Q: The target is a bacteriocin immunity protein from Lactobacillaceae, or possibly one domain of it: MKNRILIWEELDELISDNSLKNAERELFINARNNLNKGKNEQFVAAHLKSQLSFLSFKTPLSAKAVSFFTELSQVYLGYGRRDNISF

The starting binder is a nanobody of 118 residues: QVQLQESGGGLVQAGGSLRLSCAASAAKEDIDIMGWYRQAPGKERAAAAAALMGNGGLAADSVKGRFTISRDNAKNTVYLQMNSLKPEDTAVYYCAAFTLDDGLTRYWGQGTQVTVSS

This is the structural model for those sequences.
């Protein structure tokens, strides 16, 4: 769980990072807002991963967004098939 | 080197369903994301849905609630379940795959036609 705490602090630092694309920053801000509303961290992480996946499909992600996405995927492992998140 | 094989397209009545499949023949470490683009007549190719390995996916707003993407990591296969089909869903659907390291290099399927009659 300590790695999960550190990743959300890293997300907060990235929100202010000028090298992020606006679309990436908006996703990170939304994730932080959901955490602040008390939504389940595993759900917030799964939703953010899905959003980053779709965004990356539309356009290449910035290097820092790729690094964060990779780390997020390691800290919050998927289900191996499909998750139950409705969009 | 990734080769993608699409299947499941065809002609269907409005309100019907189709399930597209795309199998990748690549080494597992070469593919982070698989998904579907579609290209309607006279329009540019647009992302329809995408999924990360080992995670759920996201579909475009225009098809949310009707299309569901899923992935079988053991078979390197992505599925697009299309329900409540409408004539505006008529398009060539392309499977695509790539790694996060190189978002510019995309492997493409040949495309499969989906035609929805009214």
């Amino acid at each position: 769980m300590k790695n999960r705490i550190l990743i959300w602090e890293e997300l907060d630092e990235l929100i202010s990072d000028n090298s992020l694309k606006n679309a990436e920053r908006e996703l990170f801000i939304n994730a932080r807002n959901n955490l602040n509303k008390g939504k389940n961290e595993q759900f917030v992480a799964a939703h953010l991963k899905s959003q980053l996946s779709f965004l990356s499909f539309k356009t290449p992600l910035s290097a820092k967004a790729v690094s964060f996405f990779t780390e997020l995927s390691q800290v919050y492992l998927g289900y191996g098939r499909r998750d139950n998140i409705s969009f | 080197q990734v080769q993608l094989q699409e299947s499941g397209g065809g002609l269907v009545q409005a309100g019907g369903s189709l399930r597209l499949s795309c199998a990748a023949s690549a080494a597992k470490e070469d593919i982070d994301i698989m998904g579907w683009y579609r290209q309607a007549p006279g329009k540019e190719r647009a992302a329809a849905a995408a999924a990360l390995m080992g995670n759920g996916g996201l579909a475009a707003d225009s098809v949310k609630g009707r299309f569901t993407i899923s992935r079988d990591n053991a078979k390197n296969t992505v599925y697009l379940q299309m329900n409540s089909l409408k004539p505006e869903d008529t398009a060539v659907y392309y499977c695509a795959a790539f790694t996060l390291d190189d978002g510019l290099t995309r492997y493409w399927g040949q495309g499969t036609q989906v035609t929805v009659s009214s």

Where on the target is the site?

A: It is a largely helical surface. The target's helices supply Ser50, Ser53, Phe54, Ser56, Phe57, Lys58, Val66, Phe69, Thr70 and Ser73, and its loops add Thr59, Pro60, Leu61 and Tyr79. Numbering runs sequentially along each chain and follows no antibody scheme. All structures and binding outcomes here are computed predictions, not measurements.

Q: Each step builds on the best design so far, the current lead. Assume Met53Asp is introduced into CDR2 of the starting nanobody. Is binding predicted to drop?

A: No, it's predicted to stay about level. The nanobody cannot be placed reliably on the target with either methionine or aspartate here, so there are no contacts to interpret. The starting design remains the current lead.

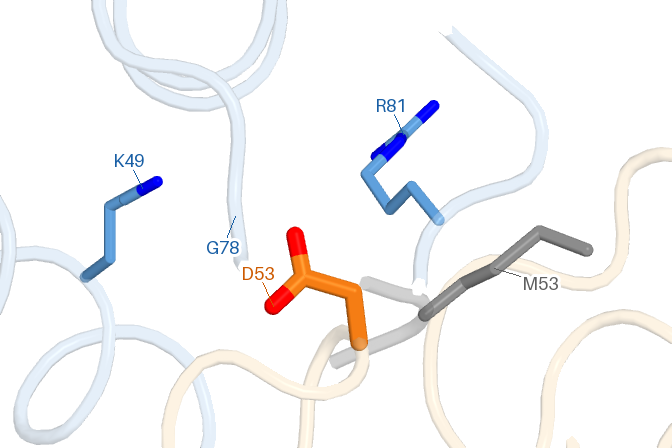
Met53Asp is shown with target Lys49, Gly78 and Arg81, the old side chain in gray, the new one in orange and the target's residues in blue. Each close-up shows one of several predicted models, with close polar atoms joined by dashes; only those that persist from model to model count as bonds in the text.

Q: Is the effect of Asn55Gly/Gly57Thr, also in CDR2, on affinity positive, negative or null?

A: Positive, by prediction, and the nanobody now has a defined pose. Its Gly55 only grazes target Arg81, and its Thr57 makes no consistent contact, so direct contacts don't explain the gain. Moving a flexible glycine may change the shapes the loop can adopt, but neither mutation can be credited alone. Both are carried forward.

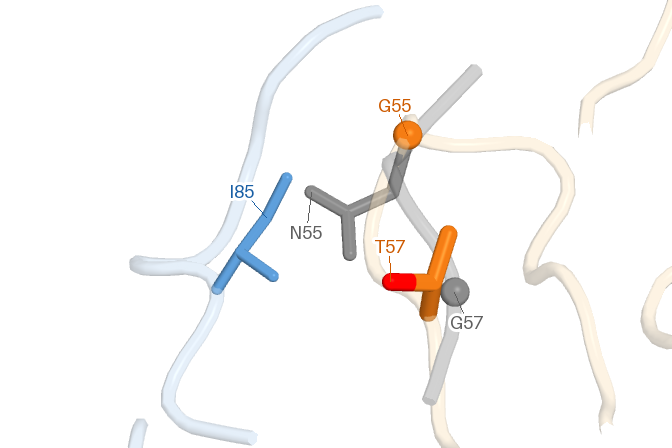
Asn55Gly/Gly57Thr is shown with target Ile85, the old binder laid onto the new pose.

Q: How would you rate Ile33Val, in CDR1, as a modification to binding?

A: Neutral, most likely, on the predictions. The binder's Ile33 rests against target Phe57. Valine, also branched and nonpolar but a carbon smaller, keeps that contact and meets target Ser53 too. Either seems to fit, and the current lead keeps isoleucine.

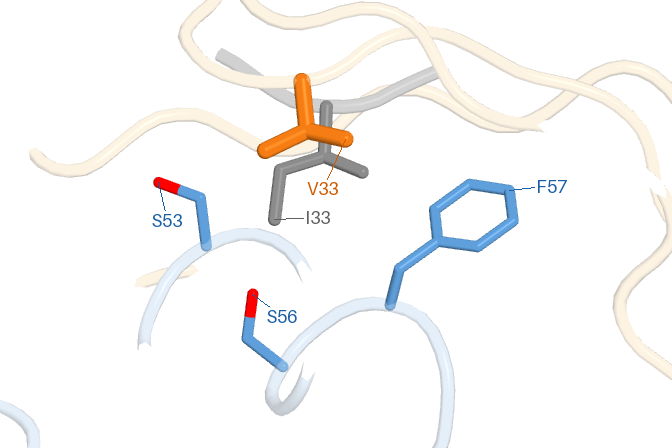
Ile33Val is shown with target Ser53, Ser56 and Phe57.

Q: Is the Leu58Val/Arg106Leu variant a poorer binder than the current lead?

A: Yes, it is predicted to be poorer, and it no longer has a dependable pose. Beforehand, Leu58 in CDR2 lies against target Phe54, and Arg106 in CDR3 hydrogen-bonds to the backbone of target Ser56. Valine has less reach than leucine, and a leucine side chain cannot donate a hydrogen bond, so either mutation could be responsible. Neither is kept.

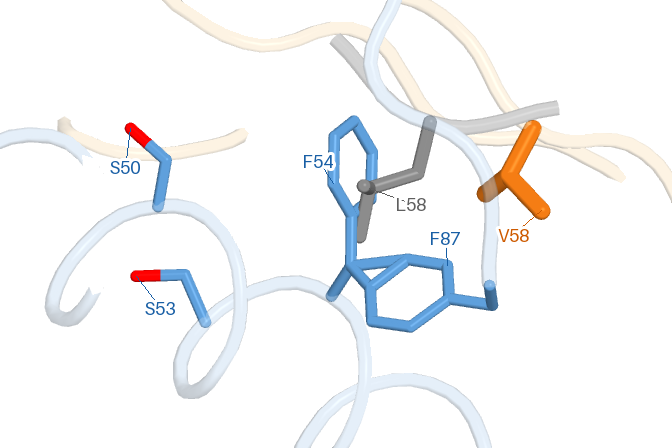
Leu58Val is shown with target Ser50, Ser53, Phe54 and Phe87.

Q: Does Leu52Asn, in CDR2, make this a better binder?

A: No, predicted binding is much the same, although the pose shifts. The binder's Leu52 sits against target Ser53, whereas Asn52 sits against target Phe54. Binder Asp32 gains packing and a hydrogen bond with target Ser50, and binder Leu58 reaches target Phe57, but binder Arg106 loses its bond to target Ser56. The gains and the loss may offset each other. Leucine stays.

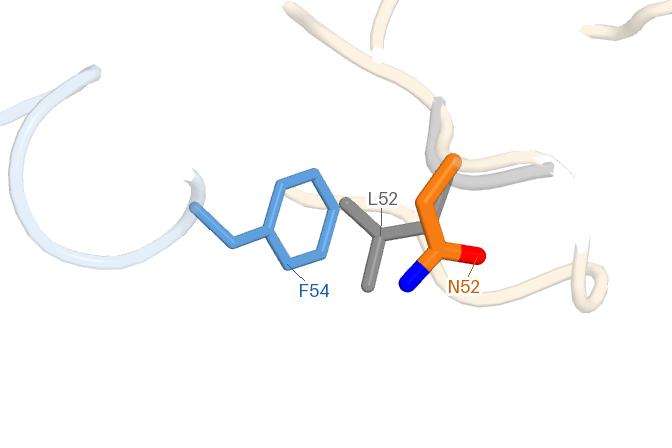
Leu52Asn is shown with target Phe54, the old binder laid onto the new pose.

Q: Does Gly54Asp, in the same loop, strengthen or weaken the complex?

A: It is predicted to do neither. The glycine brushes target Arg81 and Arg82, which might look inviting for an acid. But the pose shifts, no salt bridge appears, and the aspartate only skims target Phe87. The current lead is unchanged.

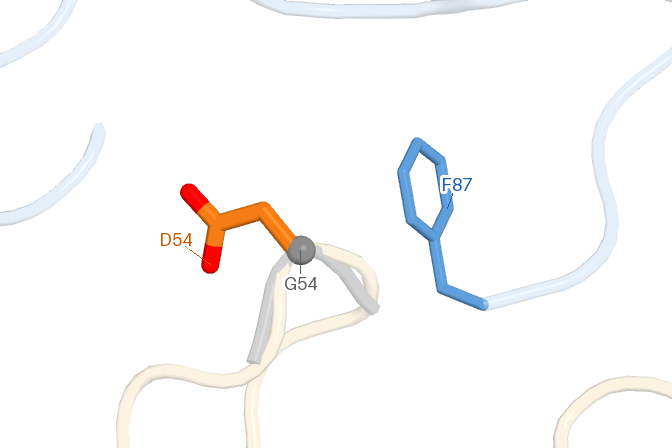
Gly54Asp is shown with target Phe87, the old binder laid onto the new pose.

Q: Assume Phe98Val/Gly103Asn is introduced into CDR3. Is binding predicted to drop?

A: No, it's predicted to rise. The binder's Val98 packs against target Phe57 as the phenylalanine does, and its Asn103, like the glycine, only grazes target Val66. The new contacts lie elsewhere: framework Tyr37 hydrogen-bonds to the backbone of target Lys58, and binder Ala96 meets target Phe57. A smaller residue at 98 may let that target ring settle closer, though the pair's effects aren't separated. This becomes the current lead.

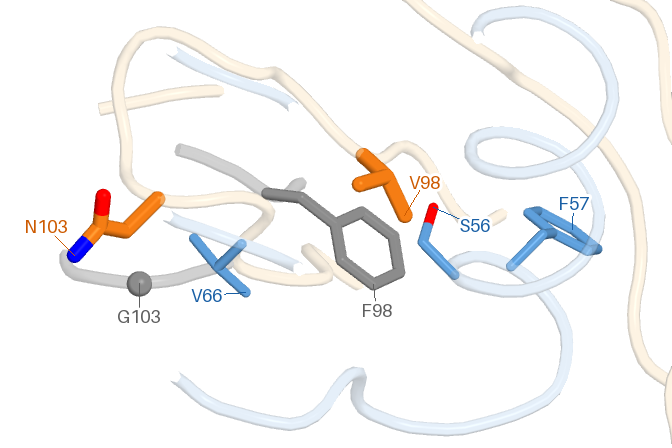
Phe98Val/Gly103Asn is shown with target Ser56, Phe57 and Val66.

Q: Is the effect of Arg106Trp on affinity positive, negative or null?

A: Strongly negative, in the prediction. The binder's Arg106 now hydrogen-bonds to the backbone of target Ser56 and Phe57, and with tryptophan no reliable pose emerges. Arginine's long, flexible chain and positive tip suit backbone carbonyls, and a rigid indole probably cannot reach them in the same way. Arginine stays.

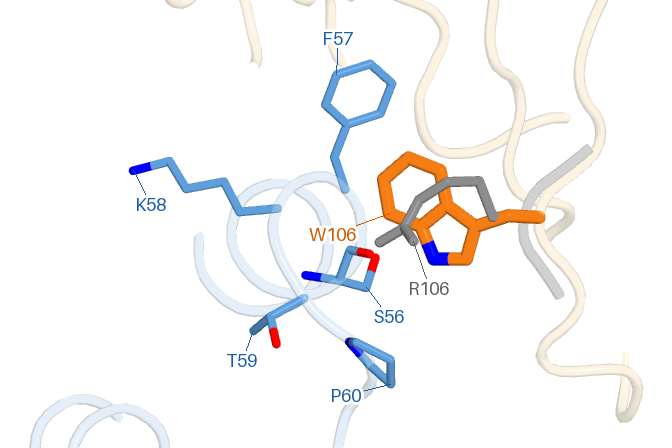
Arg106Trp is shown with target Ser56, Phe57, Lys58, Thr59 and Pro60, the variant laid onto the earlier design's pose.

Q: How would you rate Leu58Trp, in CDR2?

A: Beneficial, most likely, for predicted binding. Both side chains lie against target Phe54 and Lys58, but the broad indole can plausibly cover more of the phenyl ring and the lysine's nonpolar stem. Binder Asp32 also gains a hydrogen bond to target Ser53. Trp58 joins the current lead.

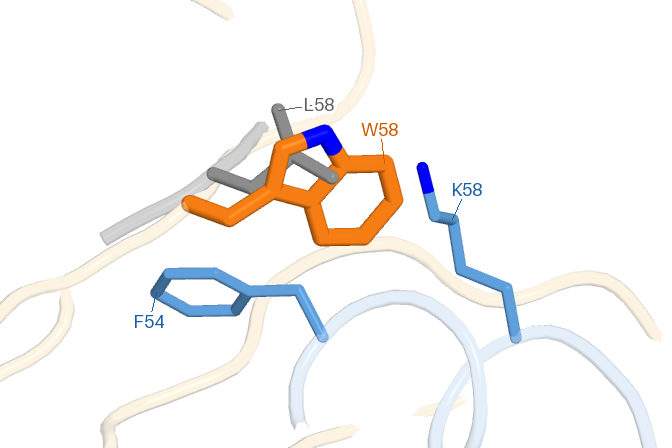
Leu58Trp is shown with target Phe54 and Lys58.

Q: On this background, is the Leu52Asn variant a poorer binder than the current lead?

A: Yes, it is predicted to be far poorer. Leucine packs against target Ser50 and Phe54, while asparagine keeps the contact with the ring and hydrogen-bonds to the serine. Those contacts don't explain so large a fall. A mutation that is neutral on one background can evidently be costly on another, and this variant is set aside.

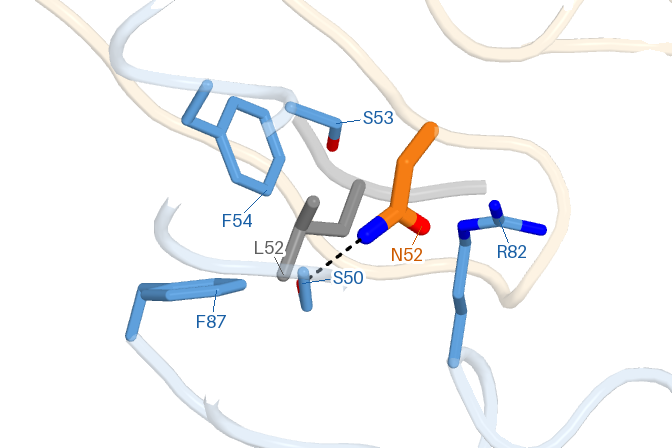
Leu52Asn is shown with target Ser50, Ser53, Phe54, Arg82 and Phe87.

Q: Does Asp32Val/Leu52Asn, spanning CDR1 and CDR2, make this a better binder?

A: Yes, it is predicted to. Binder position 32 trades a hydrogen bond to target Ser53 for nonpolar contact with target Phe69. Binder Asn52 now bonds to target Ser53 as well as Ser50 while lying against Phe54, and binder Met53 gains contact with target Tyr79.

Only Asp32Val separates this variant from the previous step's, so it accounts for the turnaround when Asn52 is present. Valine may both suit the aromatic ring and free the serine for the asparagine, though its effect alongside Leu52 is unknown. Both mutations enter the current lead.

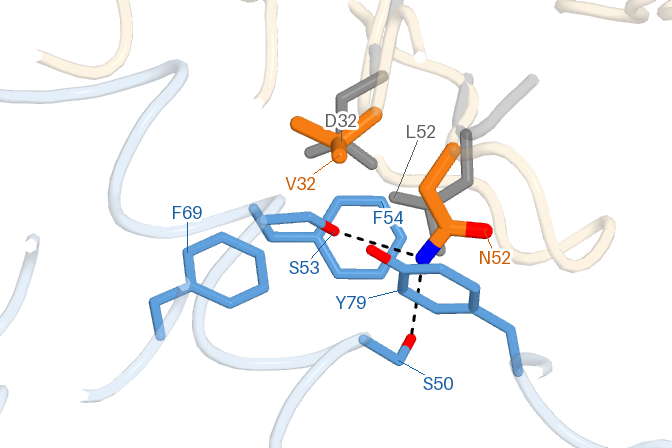
Asp32Val/Leu52Asn is shown with target Ser50, Ser53, Phe54, Phe69 and Tyr79.

Q: Does Asp102Glu, in CDR3, strengthen or weaken the complex?

A: Neither, as modelled. Both acids make only glancing contact with target Val66, so lengthening the side chain while keeping its charge probably has little to act on. Aspartate stays.

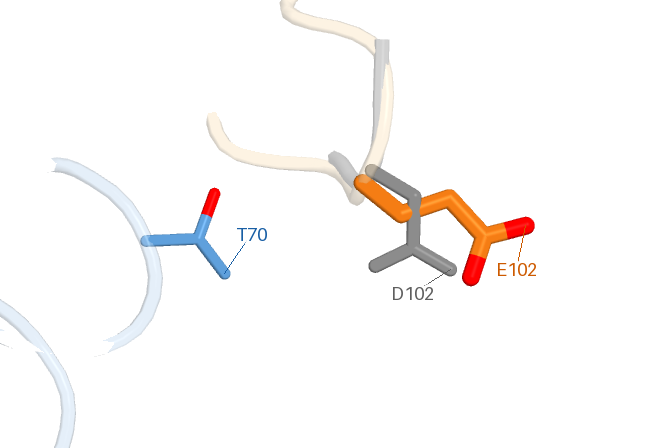
Asp102Glu is shown with target Thr70.

Q: Assume Met53Asp/Thr105Glu is introduced. Is binding predicted to drop?

A: Yes, it's predicted to drop. In CDR2, methionine's contact with target Tyr79 gives way to aspartate against target Gly80. Position 105, in CDR3, has no lasting contact either way. Binder Val32 picks up target Ser53 and binder Leu100 picks up target Thr70, but that is not enough.

Losing a nonpolar partner for the tyrosine is a plausible cause, though the added charge at 105 could also matter. Met53Asp alone is neutral in the starting design, but there it has no defined interface to disturb. Neither mutation is kept.

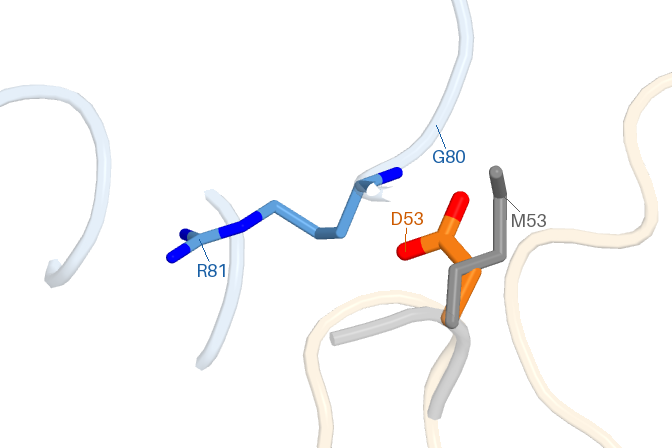
Met53Asp is shown with target Gly80 and Arg81, the old binder laid onto the new pose.

Q: How would you rate Val98Leu/Leu100Arg, both in CDR3?

A: Most likely neutral for predicted binding. In the current lead, Val98 only brushes target Ser56 and Phe57, and leucine presses on them more fully. Arginine at 100 swaps packing against target Phe69 for a hydrogen bond to target Ser73. Framework Ala47 gains contact with target Lys58, while binder Leu104 loses target Leu61. It looks like an even trade, and the current lead stands.

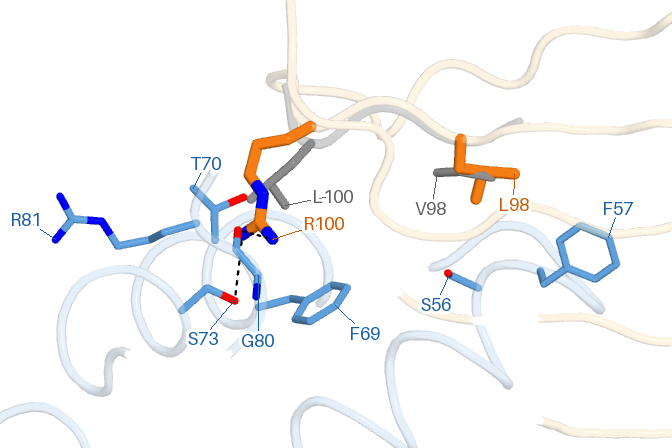
Val98Leu/Leu100Arg is shown with target Ser56, Phe57, Phe69, Thr70, Ser73, Gly80 and Arg81.

Q: Is the Gly35Gln/Leu104Val variant a poorer binder than the current lead?

A: Yes, far poorer by prediction, and its placement on the target becomes uncertain. Gly35 in CDR1 lies just within reach of target Phe57, so glutamine may crowd that ring. Leu104 in CDR3 spans target Leu61, Val66 and Phe69, a nonpolar patch that the shorter valine may fail to cover. Either or both could do the damage, and both are dropped.

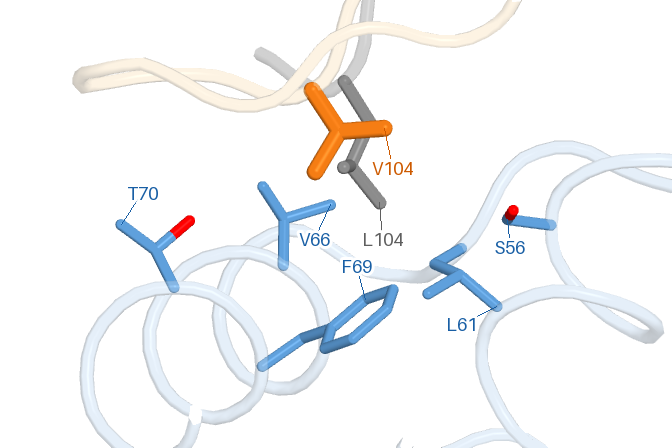
Leu104Val is shown with target Ser56, Leu61, Val66, Phe69 and Thr70, the variant laid onto the earlier design's pose.

Q: Does Gly54Arg/Thr57Leu, in CDR2, make this a better binder?

A: No, predicted binding is about the same. Where the glycine only grazes target Tyr79, arginine lies against target Tyr79 and Ala46 and hydrogen-bonds to the latter's backbone. Binder position 57 just skims target Phe54 as either residue. The added contacts bring no clear benefit, perhaps because pinning down a flexible, charged side chain has its own cost. The pair is not kept.

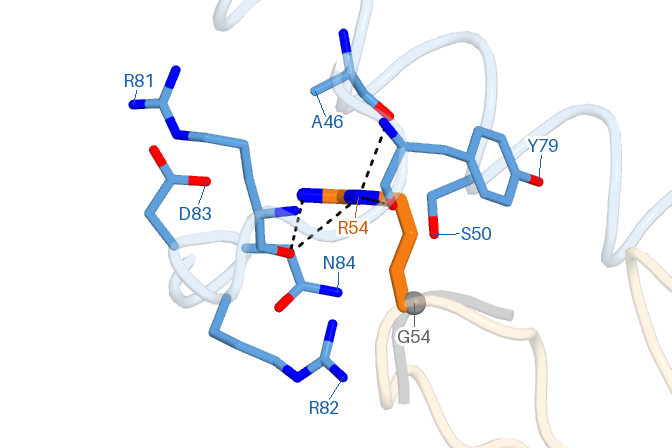
Gly54Arg is shown with target residues including Ala46, Ser50, Tyr79 and Arg81.

Q: Which design comes out best overall?

A: The one carrying Asp32Val/Leu52Asn/Asn55Gly/Gly57Thr/Leu58Trp/Phe98Val/Gly103Asn. It is predicted to bind far better than the start, with a confidently modelled interface. Its sequence is: QVQLQESGGGLVQAGGSLRLSCAASAAKEDIVIMGWYRQAPGKERAAAAAANMGGGTWAADSVKGRFTISRDNAKNTVYLQMNSLKPEDTAVYYCAAVTLDDNLTRYWGQGTQVTVSS

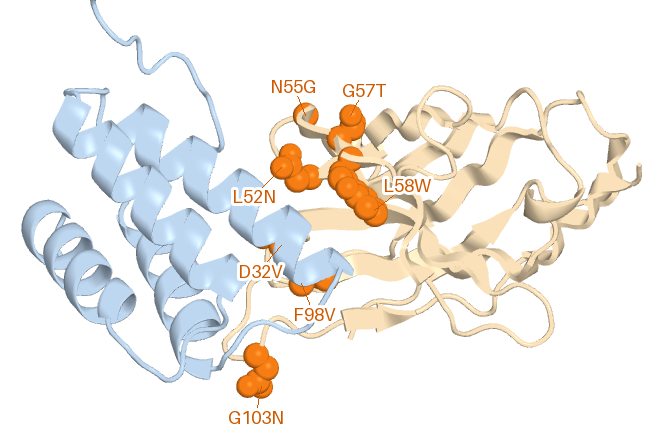
The whole final complex is shown with the target in pale blue, the binder in pale orange and the side chains that differ from the start as orange spheres.

Q: What does this target want from a binder?

A: The predictions favor nonpolar cover for its aromatic rings. Target Phe57 is surrounded by binder Ile33, Tyr37, Ala47, Ala50 and Ala96, with a modest aliphatic residue at 98 nearby. Target Phe54 and Lys58 suit a broad aromatic at binder position 58. Target Phe69 takes binder Val32, Leu100 and Leu104, the last also reaching target Leu61 and Val66, and target Tyr79 takes binder Met53.

They also favor well-placed hydrogen bonds: binder Tyr37 and Arg106 to the target backbone from Ser56 to Lys58, and binder Asn52 to target Ser50 and Ser53, with valine at binder position 32.

On the binder, they argue against tryptophan at 106 and against pairing Asn52 with Asp32 in this interface. Less certainly, since these mutations come in pairs, they disfavor shortening 58 or 104, enlarging 35, leucine at 106, and acids at 53 and 105. The substitutions at the lightly engaged positions 54 and 102 bring no predicted gain.